Designing an antibody against a NIL domain-containing protein

The site on this NIL domain-containing protein is a largely helical surface where acidic and basic side chains mix with nonpolar ones. A binder must cover the nonpolar parts while finding partners for charges of both signs.

Target sequence: MEKGMKLKVRKELDGRQQSNIIKLKGSLISKGYTEIIHILDQDDEFHINSFDIEMGTAGEVQEFITAFIAREQLEDSISIFK

Starting antibody Fv: VH: QVQLQESGPGLVKPSETLSLTCTVSGFSISDYELHWVRQAPGKGLEWLGVIDPDGTTKYNTPFTSRLTISVDTSKNQFSLKLSSVTAADTAVYYCARASDFILDHWGQGTLVTVSS VL: EIVLTQSPDFQSVTPKEKVTITCRASQSVLKFLHWYQQKPDQSPKLLIKHTKKLASGIPSRFSGSGSGTDFTLTINSLEAEDAATYYCQQGFRFPDTFGQGTKLEIK

The predicted pose of the binder on its target:
Amino acid sequence: MEKGMKLKVRKELDGRQQSNIIKLKGSLISKGYTEIIHILDQDDEFHINSFDIEMGTAGEVQEFITAFIAREQLEDSISIFK
Amino acid sequence: QVQLQESGPGLVKPSETLSLTCTVSGFSISDYELHWVRQAPGKGLEWLGVIDPDGTTKYNTPFTSRLTISVDTSKNQFSLKLSSVTAADTAVYYCARASDFILDHWGQGTLVTVSS
Amino acid sequence: EIVLTQSPDFQSVTPKEKVTITCRASQSVLKFLHWYQQKPDQSPKLLIKHTKKLASGIPSRFSGSGSGTDFTLTINSLEAEDAATYYCQQGFRFPDTFGQGTKLEIK
Repeated sequence: MEKGMKLKVRKELDGRQQSNIIKLKGSLISKGYTEIIHILDQDDEFHINSFDIEMGTAGEVQEFITAFIAREQLEDSISIFK
Repeated sequence: QVQLQESGPGLVKPSETLSLTCTVSGFSISDYELHWVRQAPGKGLEWLGVIDPDGTTKYNTPFTSRLTISVDTSKNQFSLKLSSVTAADTAVYYCARASDFILDHWGQGTLVTVSS
Repeated sequence: EIVLTQSPDFQSVTPKEKVTITCRASQSVLKFLHWYQQKPDQSPKLLIKHTKKLASGIPSRFSGSGSGTDFTLTINSLEAEDAATYYCQQGFRFPDTFGQGTKLEIK
């Protein structure tokens, strides 16, 4: 059973933020949490990054994303979207 | 069988550069964050810095001008260089691997003494 | 920098008793607080990750609790082999930091 996850990503990013967000998304794929991340336009300020994960890994994936965002100080540029 | 082992000189003279190598087995260093942590005799643990799979380093603030962490992926090794050492740098030095930002495997540690 | 303050610094305890060690963070680390055990002349060993998840091979007498800024490591029915120094650690926000350590001795 799969679960859709979404990340809300700011369109205007500095180089550090952009590089780290790309790294986060690459890590989700390389760790096997997902295979592909779709980018959807949301509004003038944000994109939505959407992907599917296995239901049993949802907690683990959420923990990883939350820790990465905090560790790289990305709270103003990316967040988990409900 | 994840293993990490520190190696290098146990004695370093003041003002010189402390240089250590961590040799790993059971995993590829290109897949994990790699950390250095030290412990002065009788004291607590002090985090020194990290290198991640893409080569980005982050160093603890007191060490930003003196510390270099680097990797040699062909040898499955990573290293630490700490320049301009003093007696305050005498410590056991540990290398460690992180999984999801958690230091889950540590080397045995190697004592480095800074003395004339 | 997030400062982690452990209490107590030192405790002498009787076997089979319950032991509680606290760790307080200067700012929230959510649940991303980890515990390590270090026996004399050994490297640290991961004991508990993410507040309460036991690492592989760790006995069930160890448990962790807390959230945000206040965390507790509990050893139910202390055994002689548990004599060690215990450290809390956060990798939630750079730089990684450790508590100052709590040394447990057996009476």

All structures and binding outcomes here are computed, and none is measured. Binder residues carry H: (heavy chain) or L: (light chain) and are numbered sequentially along each chain; target residues have no prefix. Each mutant is compared with the parent sequence, the best design so far, which changes only where stated.

Q: L:K31 lies against E63 and forms a salt bridge with it. What happens to binding with K to S at position L:31?

A: It probably stays level. Serine makes no lasting contact, and L:H50 loses its hydrogen bond to E63, so these links seem dispensable.

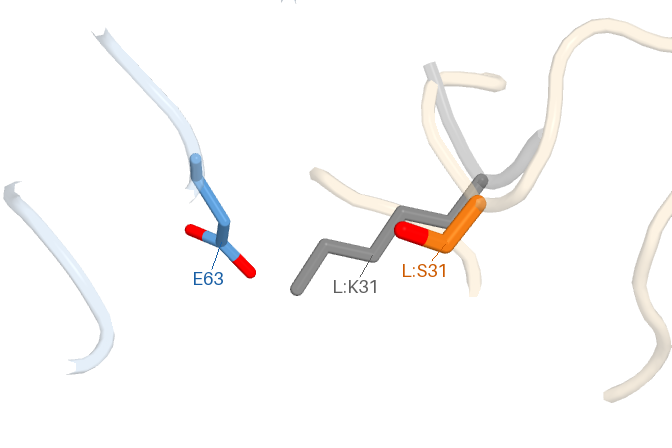
K to S at L:31 beside E63, with the old side chain gray, the new one orange and target residues blue. Only one of the repeated predictions is pictured each time, with dashes for its possible hydrogen bonds; the text goes by what most predictions agree on, which may be fewer bonds.

Q: H:D54 grazes K23, H:D100 pairs with K31, L:F32 covers E63, T66 and A67, and L:F92 contacts A70 and R71. Is it favourable to swap D to T at H:54, D to G at H:100, F to L at L:32 and F to Y at L:92?

A: Strongly unfavourable, by prediction. No reliable bound arrangement emerges, and no single swap can be blamed.

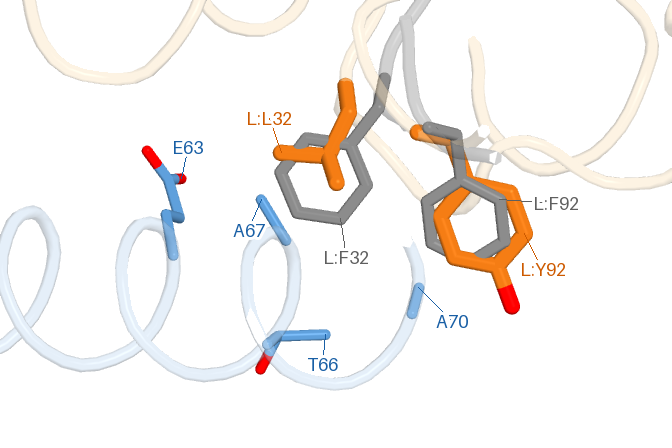
F to Y at L:92 and F to L at L:32, with E63, T66, A67 and A70.

Q: L:F32 rests on E63, T66 and A67. Does F to Y at position L:32 cost any binding?

A: Yes, predicted binding weakens. Tyrosine keeps the packing and adds a hydrogen bond to the E63 backbone, so the contacts do not explain the loss.

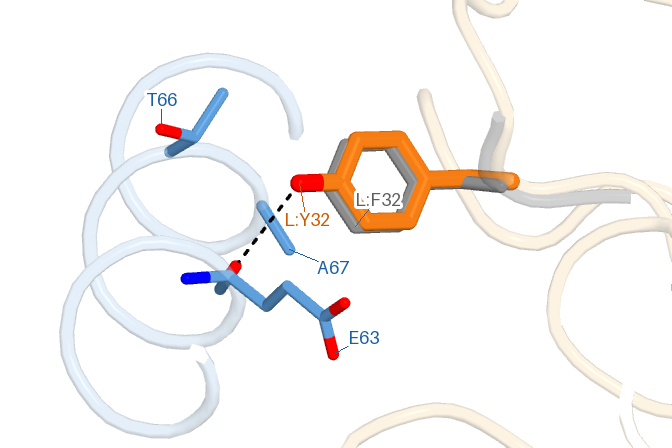
F to Y at L:32, with E63, T66 and A67.

Q: L:F94 only brushes R71. Would F to Q at position L:94 compromise the hold?

A: Yes, it is expected to. Glutamine settles against R71, but L:K53 loses its salt bridge to E63, and H:D52 sits near the similarly charged E72. These indirect changes may outweigh the new packing.

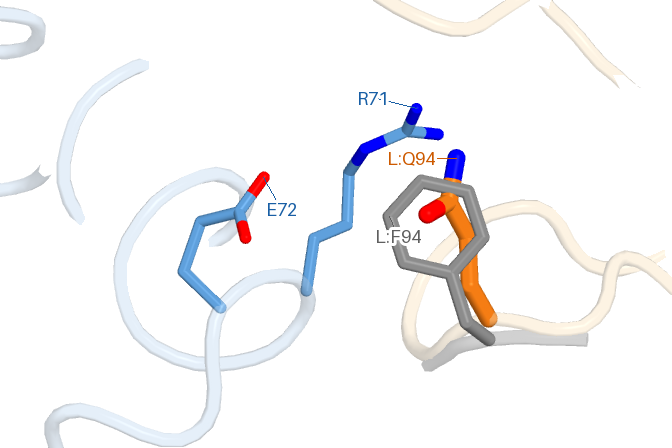
F to Q at L:94, with R71 and E72.

Q: H:S99 has no steady partner, H:F101 covers F64, A67, F68 and R71, L:K31 pairs with E63, and L:D96 with R71. What happens with S to D at H:99, F to Y at H:101, K to R at L:31 and D to E at L:96?

A: Binding probably deteriorates. H:D99 pairs with K31 and L:R31 with E63, but H:Y101 touches only R71, which loses its salt bridges from L:96 and H:33. Lost packing and a less compensated arginine are plausible causes.

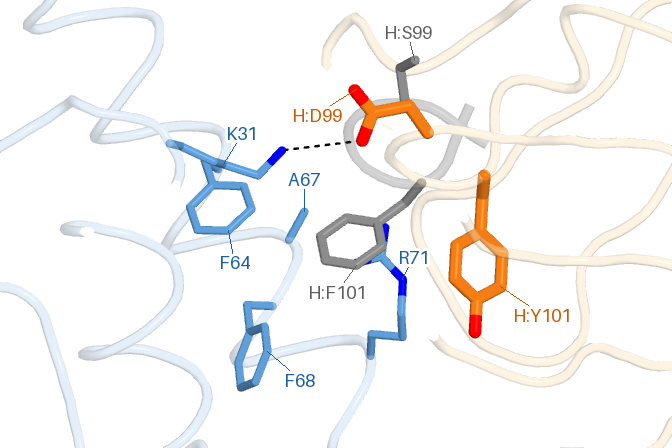
F to Y at H:101 and S to D at H:99, with target residues K31, F64, A67, F68 and R71.

Q: H:K58, L:R93 and L:D96 pair with E72, E75 and R71 respectively, and L:F92 lies on A70. Is it favourable to swap K to S at H:58, F to V at L:92, R to G at L:93 and D to Y at L:96?

A: The prediction is highly unfavourable, with no convincing complex. Removing so many charged partners together may be the cause.

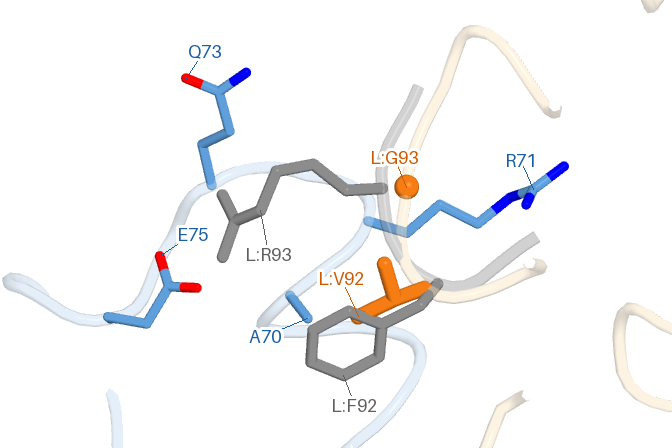
F to V at L:92 and R to G at L:93, overlaid on the parent's pose, with A70, R71, Q73 and E75.

Q: H:F101 covers the patch around F64, L:L30 skims T66, L:F92 meets A70, and L:R93 pairs with E75. Is there a cost to F to Y at H:101, L to H at L:30, F to M at L:92 and R to S at L:93?

A: Yes, a large predicted one. The binder's placement becomes uncertain, perhaps because both aromatic packing and a charge pair are disturbed.

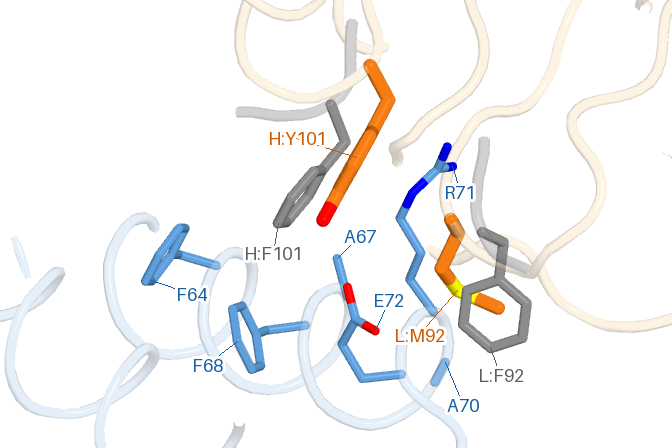
F to Y at H:101 and F to M at L:92, with F64, A67, F68, A70, R71 and E72.

Q: L:D96 forms a salt bridge with R71. Would D to E at position L:96, alone, loosen the hold?

A: Unlikely; the modelled hold tightens, and this becomes the parent sequence. Glutamate keeps the bridge. Its extra reach may suit R71, though apparently only in suitable surroundings, since it lost that contact in the earlier combination.

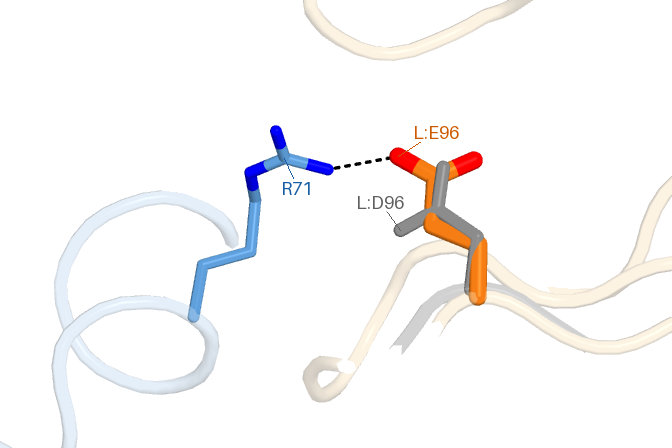
D to E at L:96, with R71.

Q: L:L30 grazes T66, the L:G91 backbone hydrogen-bonds to R71, L:F92 meets A70, and L:R93 pairs with E75. What happens with L to K at L:30, G to R at L:91, F to L at L:92 and R to T at L:93?

A: Binding probably deteriorates sharply, and no dependable structure results. Rewriting consecutive residues may distort the loop facing A70 and R71.

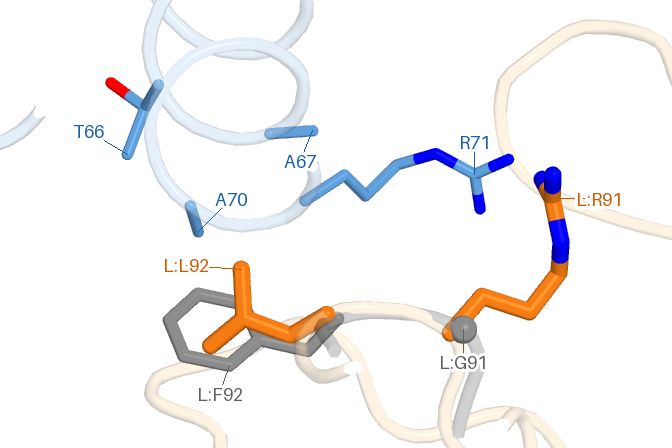
F to L at L:92 and G to R at L:91, overlaid on the parent's pose, with T66, A67, A70 and R71.

Q: H:T56 brushes K23, H:D100 pairs with K31 near E60, L:F32 covers T66 and A67, and L:G91 bonds to R71. Is it favourable to swap T to D at H:56, D to W at H:100, F to H at L:32 and G to Q at L:91?

A: Very unfavourable, as computed. H:D56 pairs with K23, H:W100 spreads over K31, Y33, E60 and F64, and L:H32 hydrogen-bonds to T66. However, salt bridges to K31 and E63 disappear. The contacts do not readily explain so large a loss.

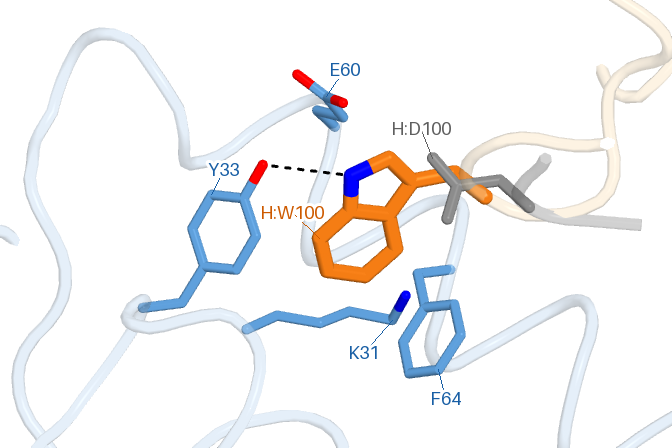
D to W at H:100, with target residues K31, Y33, E60 and F64.

Q: H:T56 skims K23, H:I102 has no lasting contact, L:F32 rests on T66 and A67, and L:G91 bonds to R71. Do we lose anything with T to V at H:56, I to V at H:102, F to Y at L:32 and G to S at L:91?

A: No, predicted binding improves, and all four swaps enter the parent sequence. L:Y32 lies on E63 and A67 and hydrogen-bonds to the F64 backbone, while L:S91 keeps the backbone bond to R71. L:L30 and L:F92 gain packing around T66, suggesting a closer light-chain fit. Tyrosine alone was unfavourable, so context may matter.

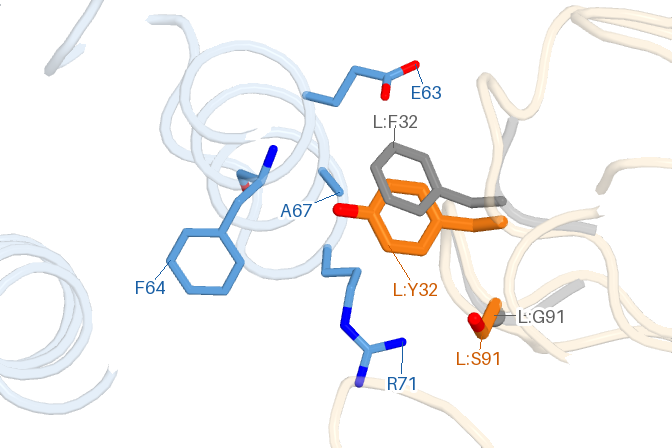
F to Y at L:32 and G to S at L:91, with the old binder overlaid on the new pose beside E63, F64, A67 and R71.

Q: L:L30 touches E63 and T66, L:S91 bonds to R71, L:F92 covers T66, A67 and A70, and L:R93 pairs with E75. Would L to H at L:30, S to I at L:91, F to W at L:92 and R to N at L:93 compromise the hold?

A: Yes, severely in the prediction, leaving no clear binding mode. Crowding or the missing positive charge could be responsible.

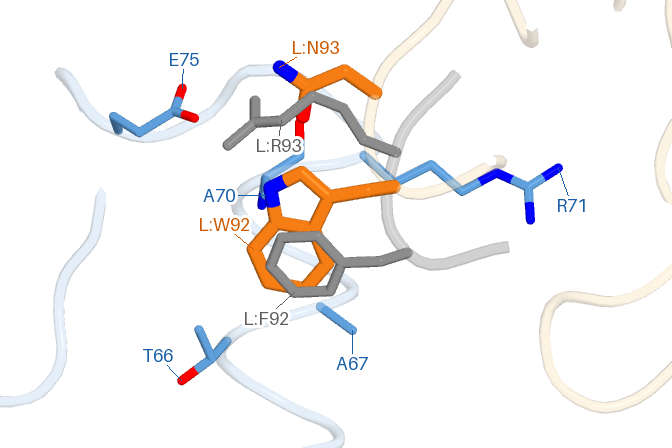
F to W at L:92 and R to N at L:93, with T66, A67, A70, R71 and E75.

Q: L:R93 rests on A70 and pairs with E75. What happens with R to A at position L:93?

A: Binding probably deteriorates greatly, and the binder cannot be placed reliably. Alanine lacks both the reach and the charge for E75. Losing this arginine may also account for much of the damage in earlier mutants that replace it.

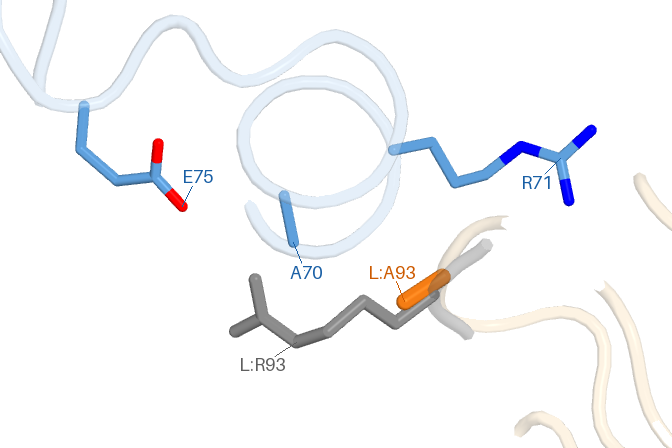
R to A at L:93, with A70, R71 and E75.

Q: H:D100 pairs with K31 and L:R93 with E75, while L:S91 and L:F94 contact R71. Is it favourable to swap D to E at H:100, S to D at L:91, R to H at L:93 and F to W at L:94?

A: Markedly unfavourable, by prediction, with no trustworthy complex. Histidine, shorter and mostly neutral, is probably a poor substitute for arginine, though the other swaps may contribute.

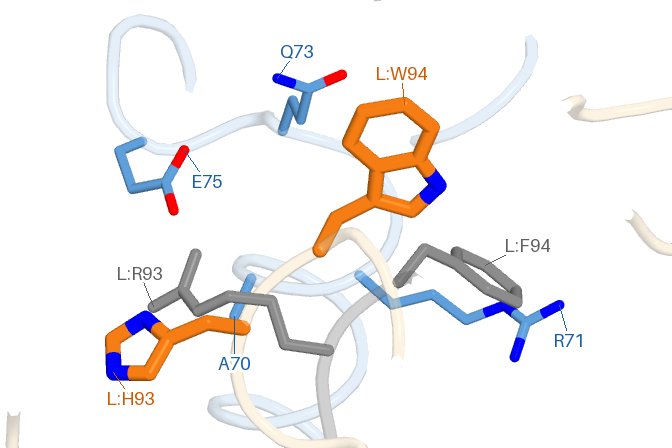
R to H at L:93 and F to W at L:94, with A70, R71, Q73 and E75.

Q: L:K31 now merely rests against E63, while H:S99, H:L103 and L:T51 have no steady target contact. Is there a cost to S to D at H:99, L to I at H:103, K to S at L:31 and T to A at L:51?

A: No, computed binding improves, and this becomes the parent sequence. L:S31 hydrogen-bonds to E63 through backbone and side chain, while the others still lack steady contacts. These bonds may help, but the same swap was neutral in the starting design and cannot take sole credit.

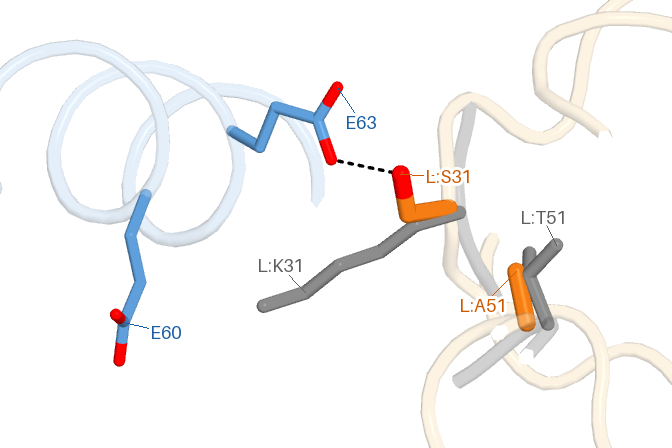
K to S at L:31 and T to A at L:51, with E60 and E63.

Q: H:D54 grazes K23, H:D100 pairs with K31, H:F101 covers F64 and R71, and L:F94 touches R71. Would D to E at H:54, D to N at H:100, F to E at H:101 and F to T at L:94 weaken the hold?

A: Yes, a steep loss is predicted, with no settled arrangement. Stripping the rings around R71 and neutralising the partner of K31 could both contribute.

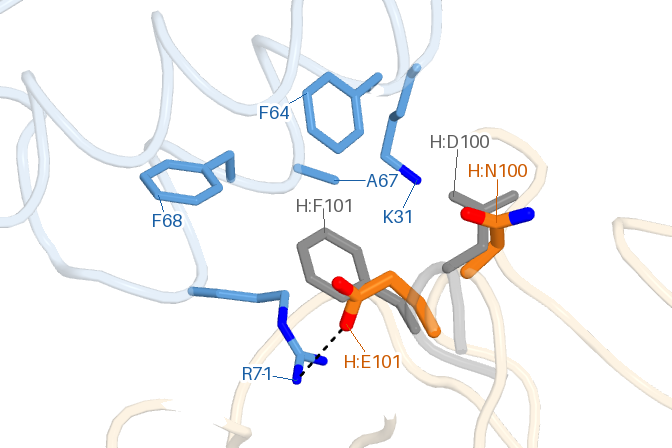
F to E at H:101 and D to N at H:100, with target residues K31, F64, A67, F68 and R71.

Q: L:Y32 lies against E63 and A67. Is Y to T at position L:32 favourable or unfavourable?

A: Strongly unfavourable, as modelled. Threonine scarcely reaches A67, L:L30 and L:S31 each lose a contact with E63, and H:D100 sits near the acidic E60. The ring probably helps seat the whole loop.

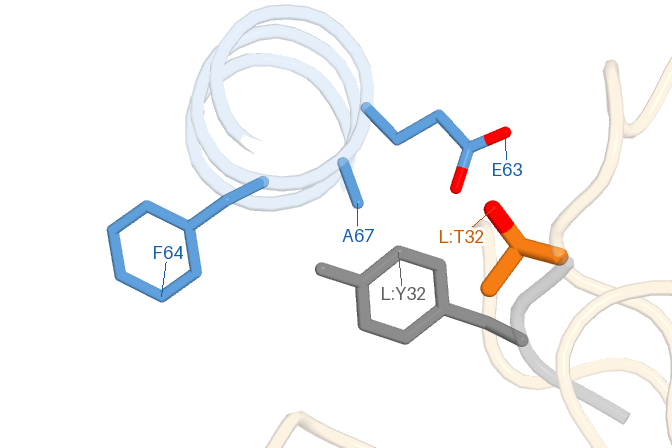
Y to T at L:32, with E63, F64 and A67.

The best design is the last parent sequence, predicted to bind far better than the start: VH: QVQLQESGPGLVKPSETLSLTCTVSGFSISDYELHWVRQAPGKGLEWLGVIDPDGVTKYNTPFTSRLTISVDTSKNQFSLKLSSVTAADTAVYYCARADDFVIDHWGQGTLVTVSS VL: EIVLTQSPDFQSVTPKEKVTITCRASQSVLSYLHWYQQKPDQSPKLLIKHAKKLASGIPSRFSGSGSGTDFTLTINSLEAEDAATYYCQQSFRFPETFGQGTKLEIK

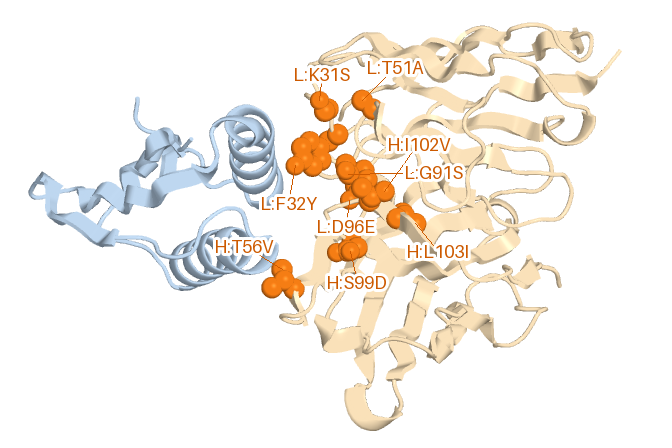
The final complex, with the target pale blue, the binder pale orange and side chains that differ from the start as orange spheres.

The predictions favour aromatic packing supported by matched charges. Single swaps argue for arginine at L:93 facing E75, an aromatic ring at L:32 over E63 and A67, and, beside R71, glutamate over aspartate at L:96 and phenylalanine over glutamine at L:94.

Combined swaps suggest, less firmly, keeping phenylalanine at H:101 and L:92, aspartate at H:100 for K31, and a small residue at L:91. The best design also pairs H:E33 with R71, H:D52 with K23 and H:K58 with E72. Avoid removing L:R93, replacing the L:32 ring with a small side chain, or assuming that added contacts mean stronger predicted binding.